Mutations in a minibinder designed against the UPF0250 protein FLL45_14045

The target is the UPF0250 protein FLL45_14045 from Gammaproteobacteria.

Target sequence: MTDEKNITDEQSAEESLWEFPCDFMFKAMAHAVEGVEDEIVAAIQQHVPGDYTPSLNPSRTGKYVSVTVNFTATSKQQLDEIYVSVNAIENVKFCL

Starting binder sequence: DNNNDVIIKIIKKLIEILEGLLKSKGISEEEKEILREIIKALEKVLELLEKGDSEKSWMKAMKKWQKIVQKIEEGDLMDLFEEYLERRARR

Predicted structure:
């Protein structure tokens, strides 16, 4: 029987801690064209209402950008739909 | 069916990308070691996703996936990803 002994519970707590709703870090690698981050945010907003300020990390030459959006995930289906929607964007090359 | 495998497809593509990065000219041994660790961790996530048949198994896999995404962010692999994307664009 496990209990709230914080030091020895990391195995059990870790296995049971990740439940919905949860914070999720979504990343998309895309061409650095005007508005691409807005397209990515809009695609996420279709499934997770809210206002998002994406984090942008441009490549050395500026041709590509990594767009990071943190949102609250509520289900597996929601996450699948988000990945499908963002991957459908022409300028998005791959997602994480 | 395919929608339920979306994350598996994402992870498999990422593994292919990272394996391609191991072949980058000028890549350091330190960078190779980091990439190999990430690939190994992703393969473990795939094992959990492909073997797992429960929501609990899926959640466990996703937790590991998120830790790996954070590690990739911290590793600052952007220049390597750019090199990969440039090679594919030259096709």
């Amino acid at each position: 029987m496990t209990d709230e002994k914080n030091i020895t519970d990391e195995q059990s707590a870790e296995e049971s801690l990740w439940e919905f709703p949860c914070d999720f870090m979504f990343k998309a690698m895309a061409h650095a064209v005007e508005g691409v981050e807005d397209e990515i945010v809009a695609a996420i907003q279709q499934h997770v209402p809210g206002d998002y300020t994406p984090s942008l990390n441009p490549s050395r030459t500026g041709k590509y950008v990594s767009v990071t959006v943190n949102f609250t995930a509520t289900s597996k289906q929601q996450l699948d739909e988000i990945y499908v929607s963002v991957n459908a964007i022409e300028n998005v090359k791959f997602c994480l | 069916d395919n929608n339920n495998d979306v994350i598996i497809k994402i992870i498999k593509k990422l593994i292919e990308i990272l394996e391609g990065l191991l072949k980058s000219k000028g890549i350091s041994e330190e960078e190779k070691e980091i990439l190999r660790e990430i690939i190994k961790a992703l393969e473990k996530v795939l094992e959990l996703l492909e073997k797992g048949d429960s929501e609990k198994s899926w959640m466990k896999a996703m937790k590991k996936w998120q830790k790996i995404v954070q590690k990739i962010e911290e590793g600052d692999l952007m220049d390597l990803f750019e090199e990969y994307l440039e090679r594919r664009a030259r096709r």

All structures and effects on binding are computed rather than measured, and may be mistaken.

Round 1. With tyrosine in place of Val6, in its first helix, the binder is predicted to bind more tightly. Valine lies against Asp80, Tyr83 and Val84 on a target helix. Tyrosine gives up Asp80 but reaches Asn87, and its broad ring and polar tip probably suit this partly polar surface. The mutation enters the baseline.

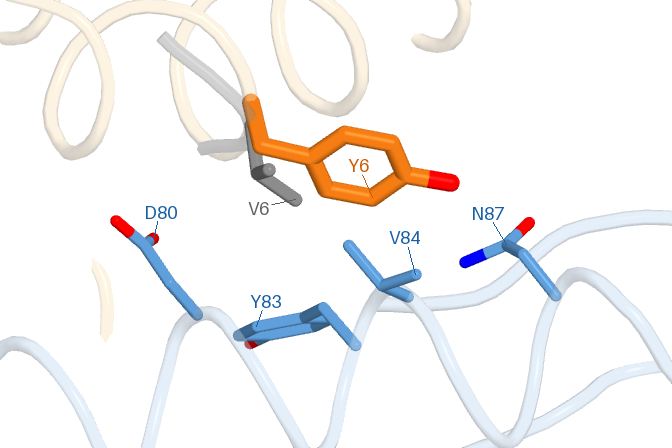
Tyrosine in place of Val6 near target Asp80, Tyr83, Val84 and Asn87, with the old side chain gray, the new one orange and target residues blue. Each close-up shows one of several predicted models, with close polar atoms joined by dashes; a bond that most other predictions lack is treated as absent in the text.

Round 2. Glycine in place of Asp76, in the loop before the binder's fourth helix, is expected to reduce affinity. The aspartate's hydrogen bond to target Asn57 disappears, and binder Ile72 and Met78 also lose contacts. Glycine offers no polar side chain and may loosen the loop. Asp76 stays.

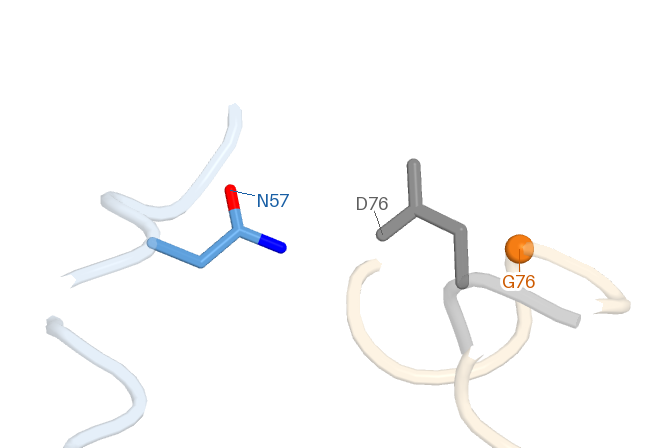
Glycine in place of Asp76, with target Asn57.

Round 3. Lysine in place of Gln66, in the third helix, is strongly disfavored by the calculation. Like glutamine, it touches target Phe24 and hydrogen-bonds to the Met25 backbone, and it adds Trp18 and the Leu96 backbone. However, binder Val69, Ile72 and Met78 lose contacts. A charge may be poorly accommodated on this largely nonpolar patch, and the baseline keeps glutamine.

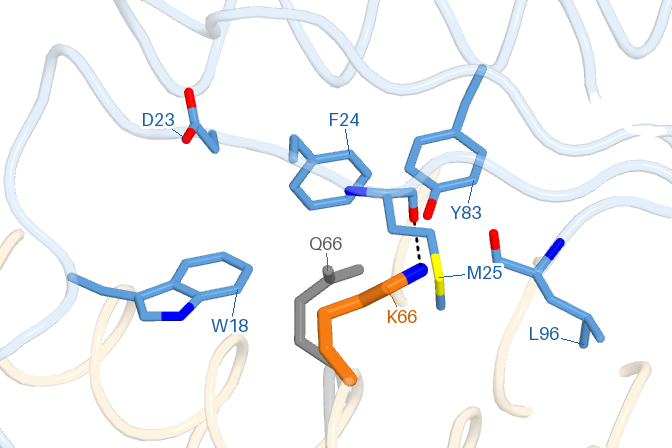
Lysine in place of Gln66, with target Trp18, Phe24, Met25 and Leu96.

Round 4. With leucine in place of Met78, in the fourth helix, the modelled interaction gets weaker. Both residues touch target Met29, Ser59 and Ser66, but leucine exchanges Tyr64 and Val65 for Asn57 and Pro58. Its shape may fit these strands less well, although the contacts give no clear reason. It is not kept.

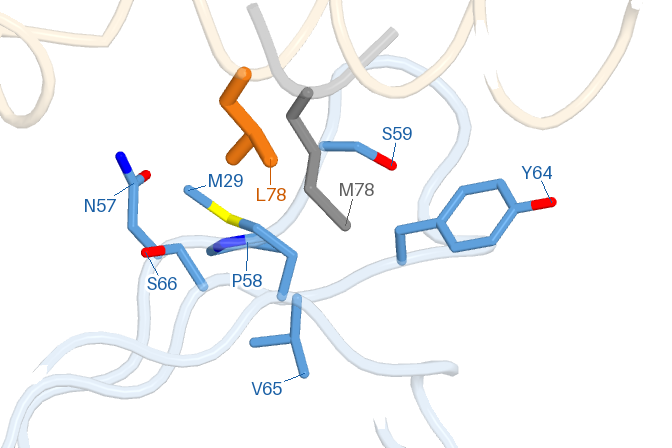
Leucine in place of Met78, with target Met29, Asn57, Pro58, Ser59, Tyr64, Val65 and Ser66.

Round 5. Aspartate in place of Glu55, lysine in place of Gln66 and valine in place of Glu82 together come out behind in the prediction. The binder shifts on the target. Its Asp55 now touches target Glu19, and Lys66 lacks the bond to the Met25 backbone. Val82 meets target Met29, Tyr64 and Lys93 but cannot reproduce glutamate's hydrogen bonds to the Ser59–Thr61 loop. Either loss could matter, and all three mutations are dropped.

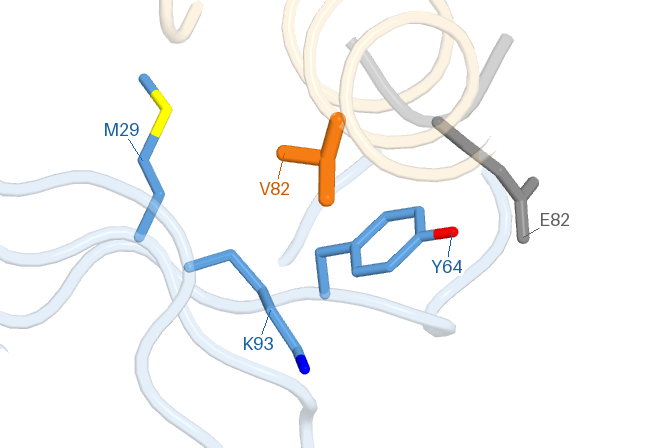
Valine in place of Glu82, with target Met29, Tyr64 and Lys93 and the old binder laid onto the new pose.

Round 6. A binder with methionine in place of Leu49, glycine in place of Asp76 and aspartate in place of Glu83 is predicted to bind more weakly. Position 49 has no lasting target contact with either residue. Asp83 gains a salt bridge to target Arg60, but the bond to Asn57 is lost, as in round 2. Glycine could account for the result, and the baseline stands.

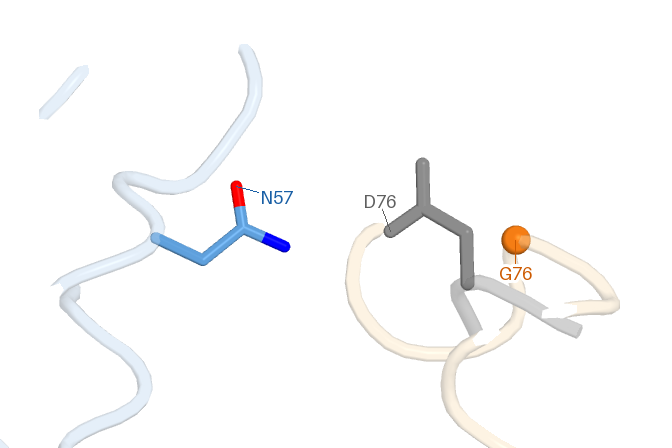
Glycine in place of Asp76, beside target Asn57.

Round 7. Valine in place of each of Ile17, Ile68 and Glu82 is expected to reduce affinity sharply. The shorter Val17 no longer reaches target Phe94, while position 68 makes no steady contact before or after. Val82 again trades hydrogen bonds with the target loop for packing. Losses at both nonpolar and polar sites plausibly contribute, and the set is discarded.

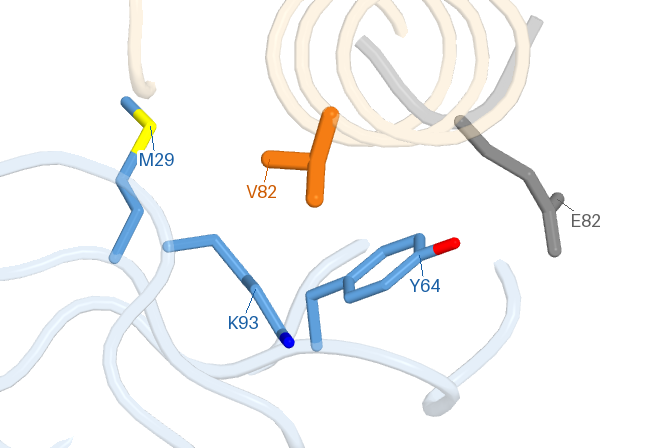
Valine in place of Glu82 near target Met29, Tyr64 and Lys93, with the old binder superimposed on the new pose.

Round 8. With phenylalanine in place of Ile7 and leucine in place of both Gln66 and Gln70, the modelled interaction gets much weaker. Phe7 adds target Phe24 to its Tyr83 contact, and Leu70 sits more closely against Met25. Leu66, however, only grazes target Trp18 and Met25, and its side chain cannot hydrogen-bond to the backbone. That loss may outweigh the extra nonpolar contact. None is retained.

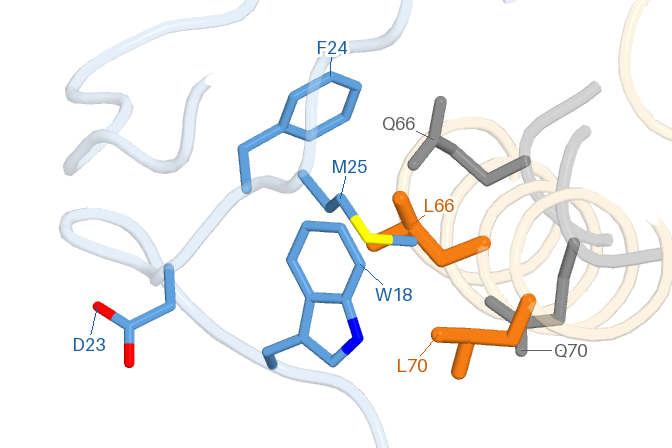
Leucine in place of Gln66 and Gln70, with target Trp18, Asp23, Phe24 and Met25.

Round 9. Tyrosine in place of Trp58, valine in place of Met78 and aspartate in place of Glu83 are together favored by the calculation. Tyr58, in the third helix, preserves the aromatic contact with target Phe20 and Lys76. Val78 keeps Met29, Ser59 and Ser66 while releasing Tyr64 and Val65, so losing those two is unlikely by itself to explain round 4. Asp83 has no steady partner, and binder Tyr6 gains target Asp80. The contacts do not reveal which mutation helps, and all three join the baseline.

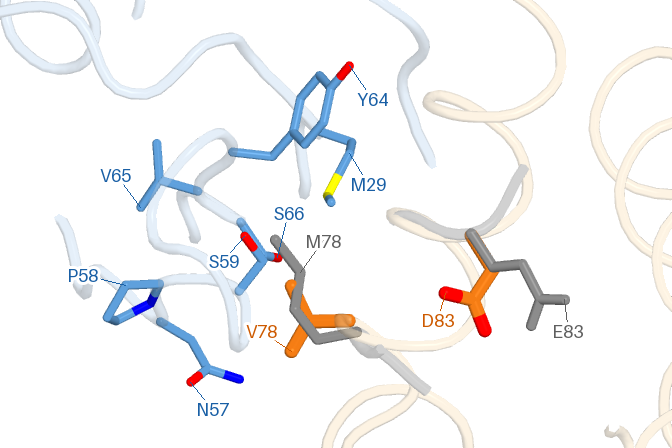
Valine in place of Met78 and aspartate in place of Glu83, with target Met29, Ser59, Tyr64, Val65 and Ser66.

Round 10. On the new baseline, lysine in place of Gln66 comes out behind in the prediction. It bonds to the backbone of target Asp23, abandoning glutamine's packing against Phe24 and Met25 and its bond to Met25. Since lysine keeps that bond in round 3 and still fares poorly, glutamine's neutrality and length probably matter too. Gln66 remains.

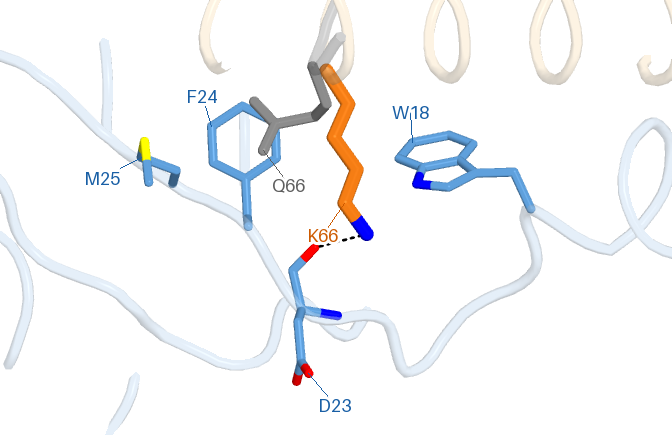
Lysine in place of Gln66, with target Trp18, Asp23, Phe24 and Met25.

Round 11. Glutamine in place of Ile7, glycine in place of Asp76 and histidine in place of Tyr84 are predicted to make the binder bind much more weakly. Gln7 exchanges nonpolar contact with target Tyr83 for a hydrogen bond to Asp80, and Gly76 loses Asn57. Binder position 84 has no steady contact either way. Binder Ile10, Ile72 and Leu85 also lose nonpolar contacts, suggesting a poorer overall fit. The baseline is unchanged.

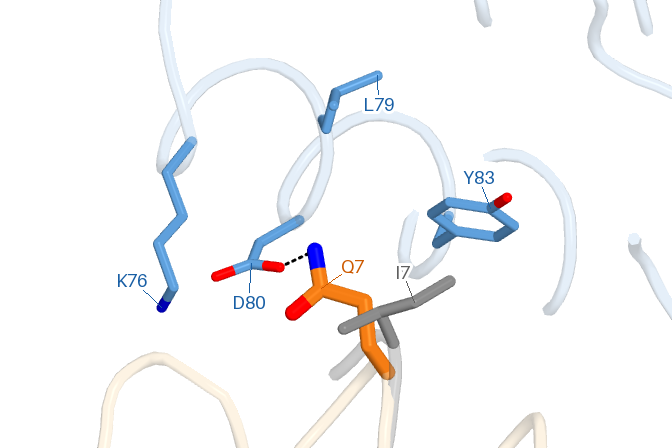
Glutamine in place of Ile7, with target Lys76, Leu79, Asp80 and Tyr83.

Round 12. The calculation strongly disfavors the combination of leucine in place of Met59, alanine in place of Lys63 and lysine in place of Gln66. Along the third helix, Leu59 keeps target Trp18 and Phe20 but loses Glu19, and Ala63 still touches Trp18. Lys66 again leaves Phe24 and Met25 for the Asp23 backbone. It probably contributes, given its effect alone, and the set is rejected.

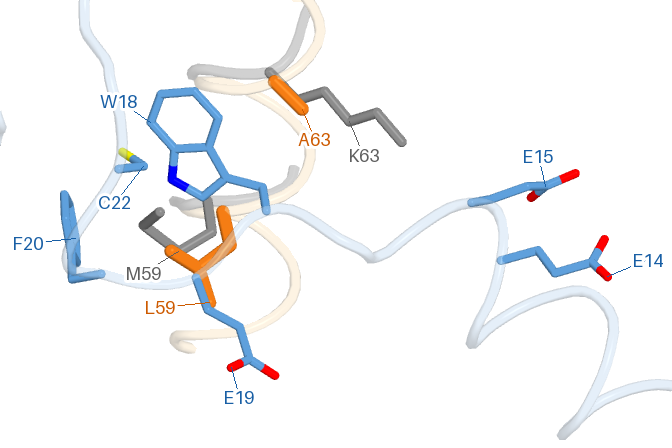
Leucine in place of Met59 and alanine in place of Lys63, with target Trp18, Glu19 and Phe20.

Round 13. Asparagine in place of Tyr6 is expected to reduce affinity. In the baseline, tyrosine covers target Asp80, Tyr83 and Val84 and hydrogen-bonds to Asn87, whereas asparagine only brushes Asp80 and Val84. With round 1, this suggests that the site rewards reach and surface area, which a small polar group cannot supply. Tyr6 stays.

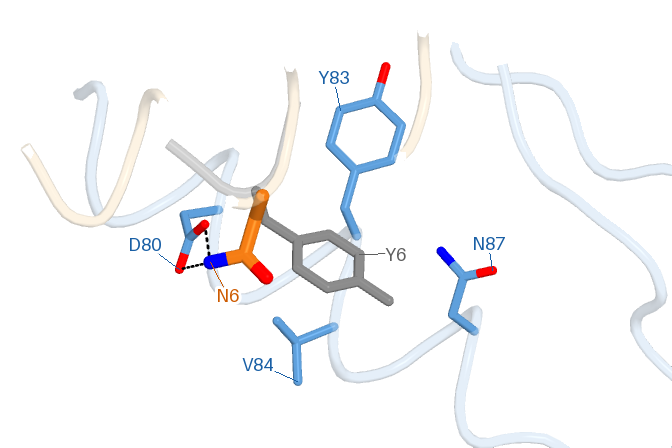
Asparagine in place of Tyr6, with target Asp80, Tyr83, Val84 and Asn87.

Round 14. Leucine in place of Met59, tyrosine in place of Lys63 and phenylalanine in place of Glu86 come out far behind in the prediction. Leu59 and Tyr63 preserve the contacts with the target's Trp18–Phe20 loop. Phe86, in the fourth helix, touches target Lys63 but forfeits glutamate's salt bridge to it and hydrogen bond to Tyr64. Binder Asp76 also loses its bond to Asn57. These polar losses are a plausible cause, though untested separately, and nothing is carried forward.

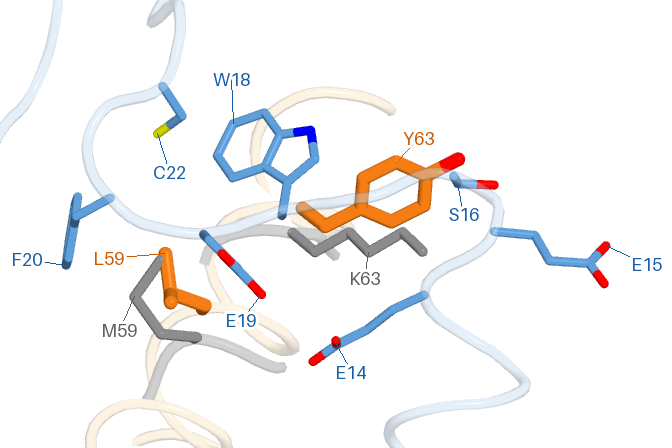
Leucine in place of Met59 and tyrosine in place of Lys63, with target Trp18, Glu19 and Phe20.

Round 15. With glycine alone in place of Asp76 on the current baseline, the modelled interaction gets much weaker. The bond to target Asn57 is lost, binder Ile72 leaves Leu96, and binder Leu85 leaves Met29 and Phe94, despite gains elsewhere. The loop's aspartate appears to help position the helices on either side, and it is retained.

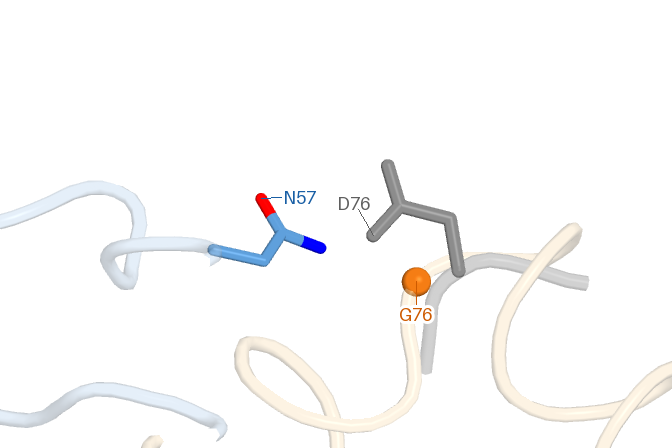
Glycine in place of Asp76, shown with target Asn57.

Round 16. With histidine in place of Phe81, in the fourth helix, the binder is predicted to bind far more weakly. Phenylalanine rests against target Met29, Phe94 and Leu96. Histidine exchanges Leu96 for Lys93, and binder Tyr6, Ile72 and Asp76 lose contacts while others form with Phe94. The smaller, more polar ring is probably a poor match for this hydrophobic patch, so Phe81 is kept.

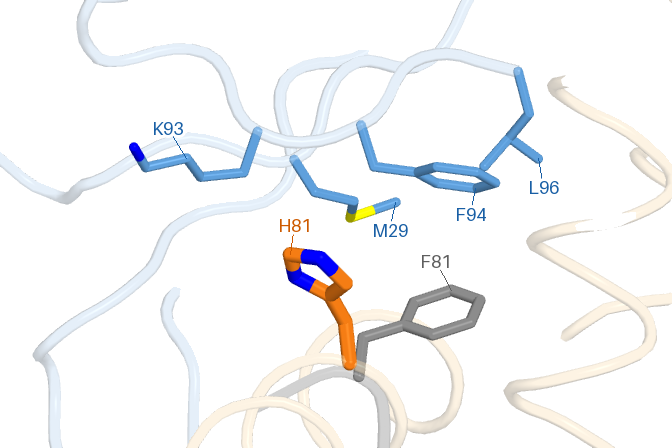
Histidine in place of Phe81, with target Met29, Lys93, Phe94 and Leu96.

The best design is the baseline from round 9, carrying Tyr6, Tyr58, Val78 and Asp83. It is predicted to bind much more tightly than the starting binder, and its interface is modelled with confidence.

Final binder sequence: DNNNDYIIKIIKKLIEILEGLLKSKGISEEEKEILREIIKALEKVLELLEKGDSEKSYMKAMKKWQKIVQKIEEGDLVDLFEDYLERRARR

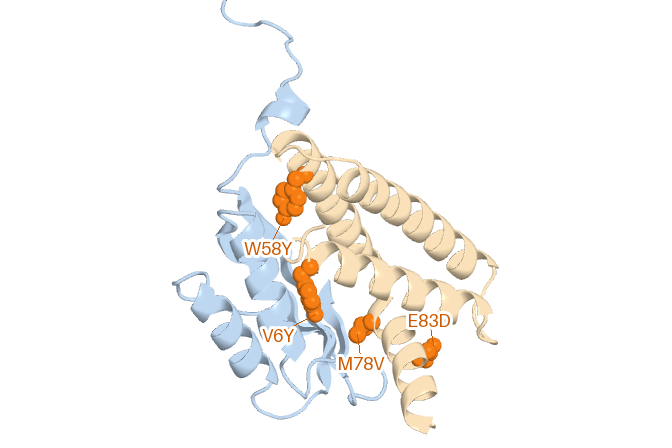
The final complex, with the target pale blue, the binder pale orange and side chains that differ from the start as orange spheres.

The predictions favor nonpolar coverage of target Phe24, Met25, Met29, Phe94 and Leu96, supplied by binder Ile10, Leu14, Ile17, Met62, Trp65, Val69, Ile72, Phe81 and Leu85. Of these, only Phe81 is tested alone. They also favor a large aromatic residue with a polar tip at binder position 6, facing the target helix around Tyr83. Tyrosine at 58 and valine at 78 are favored only as part of a set.

Around this core, the calculation prefers a neutral glutamine at binder position 66 against the target's Met25 backbone and aspartate at 76 beside Asn57. Combined mutations also suggest keeping glutamate at 82 for the target's Ser59–Thr61 loop and at 86 for its Lys63 and Tyr64. The predictions argue against asparagine at 6, lysine at 66, glycine at 76, leucine at 78 and histidine at 81, and more tentatively against trading these polar contacts for nonpolar ones.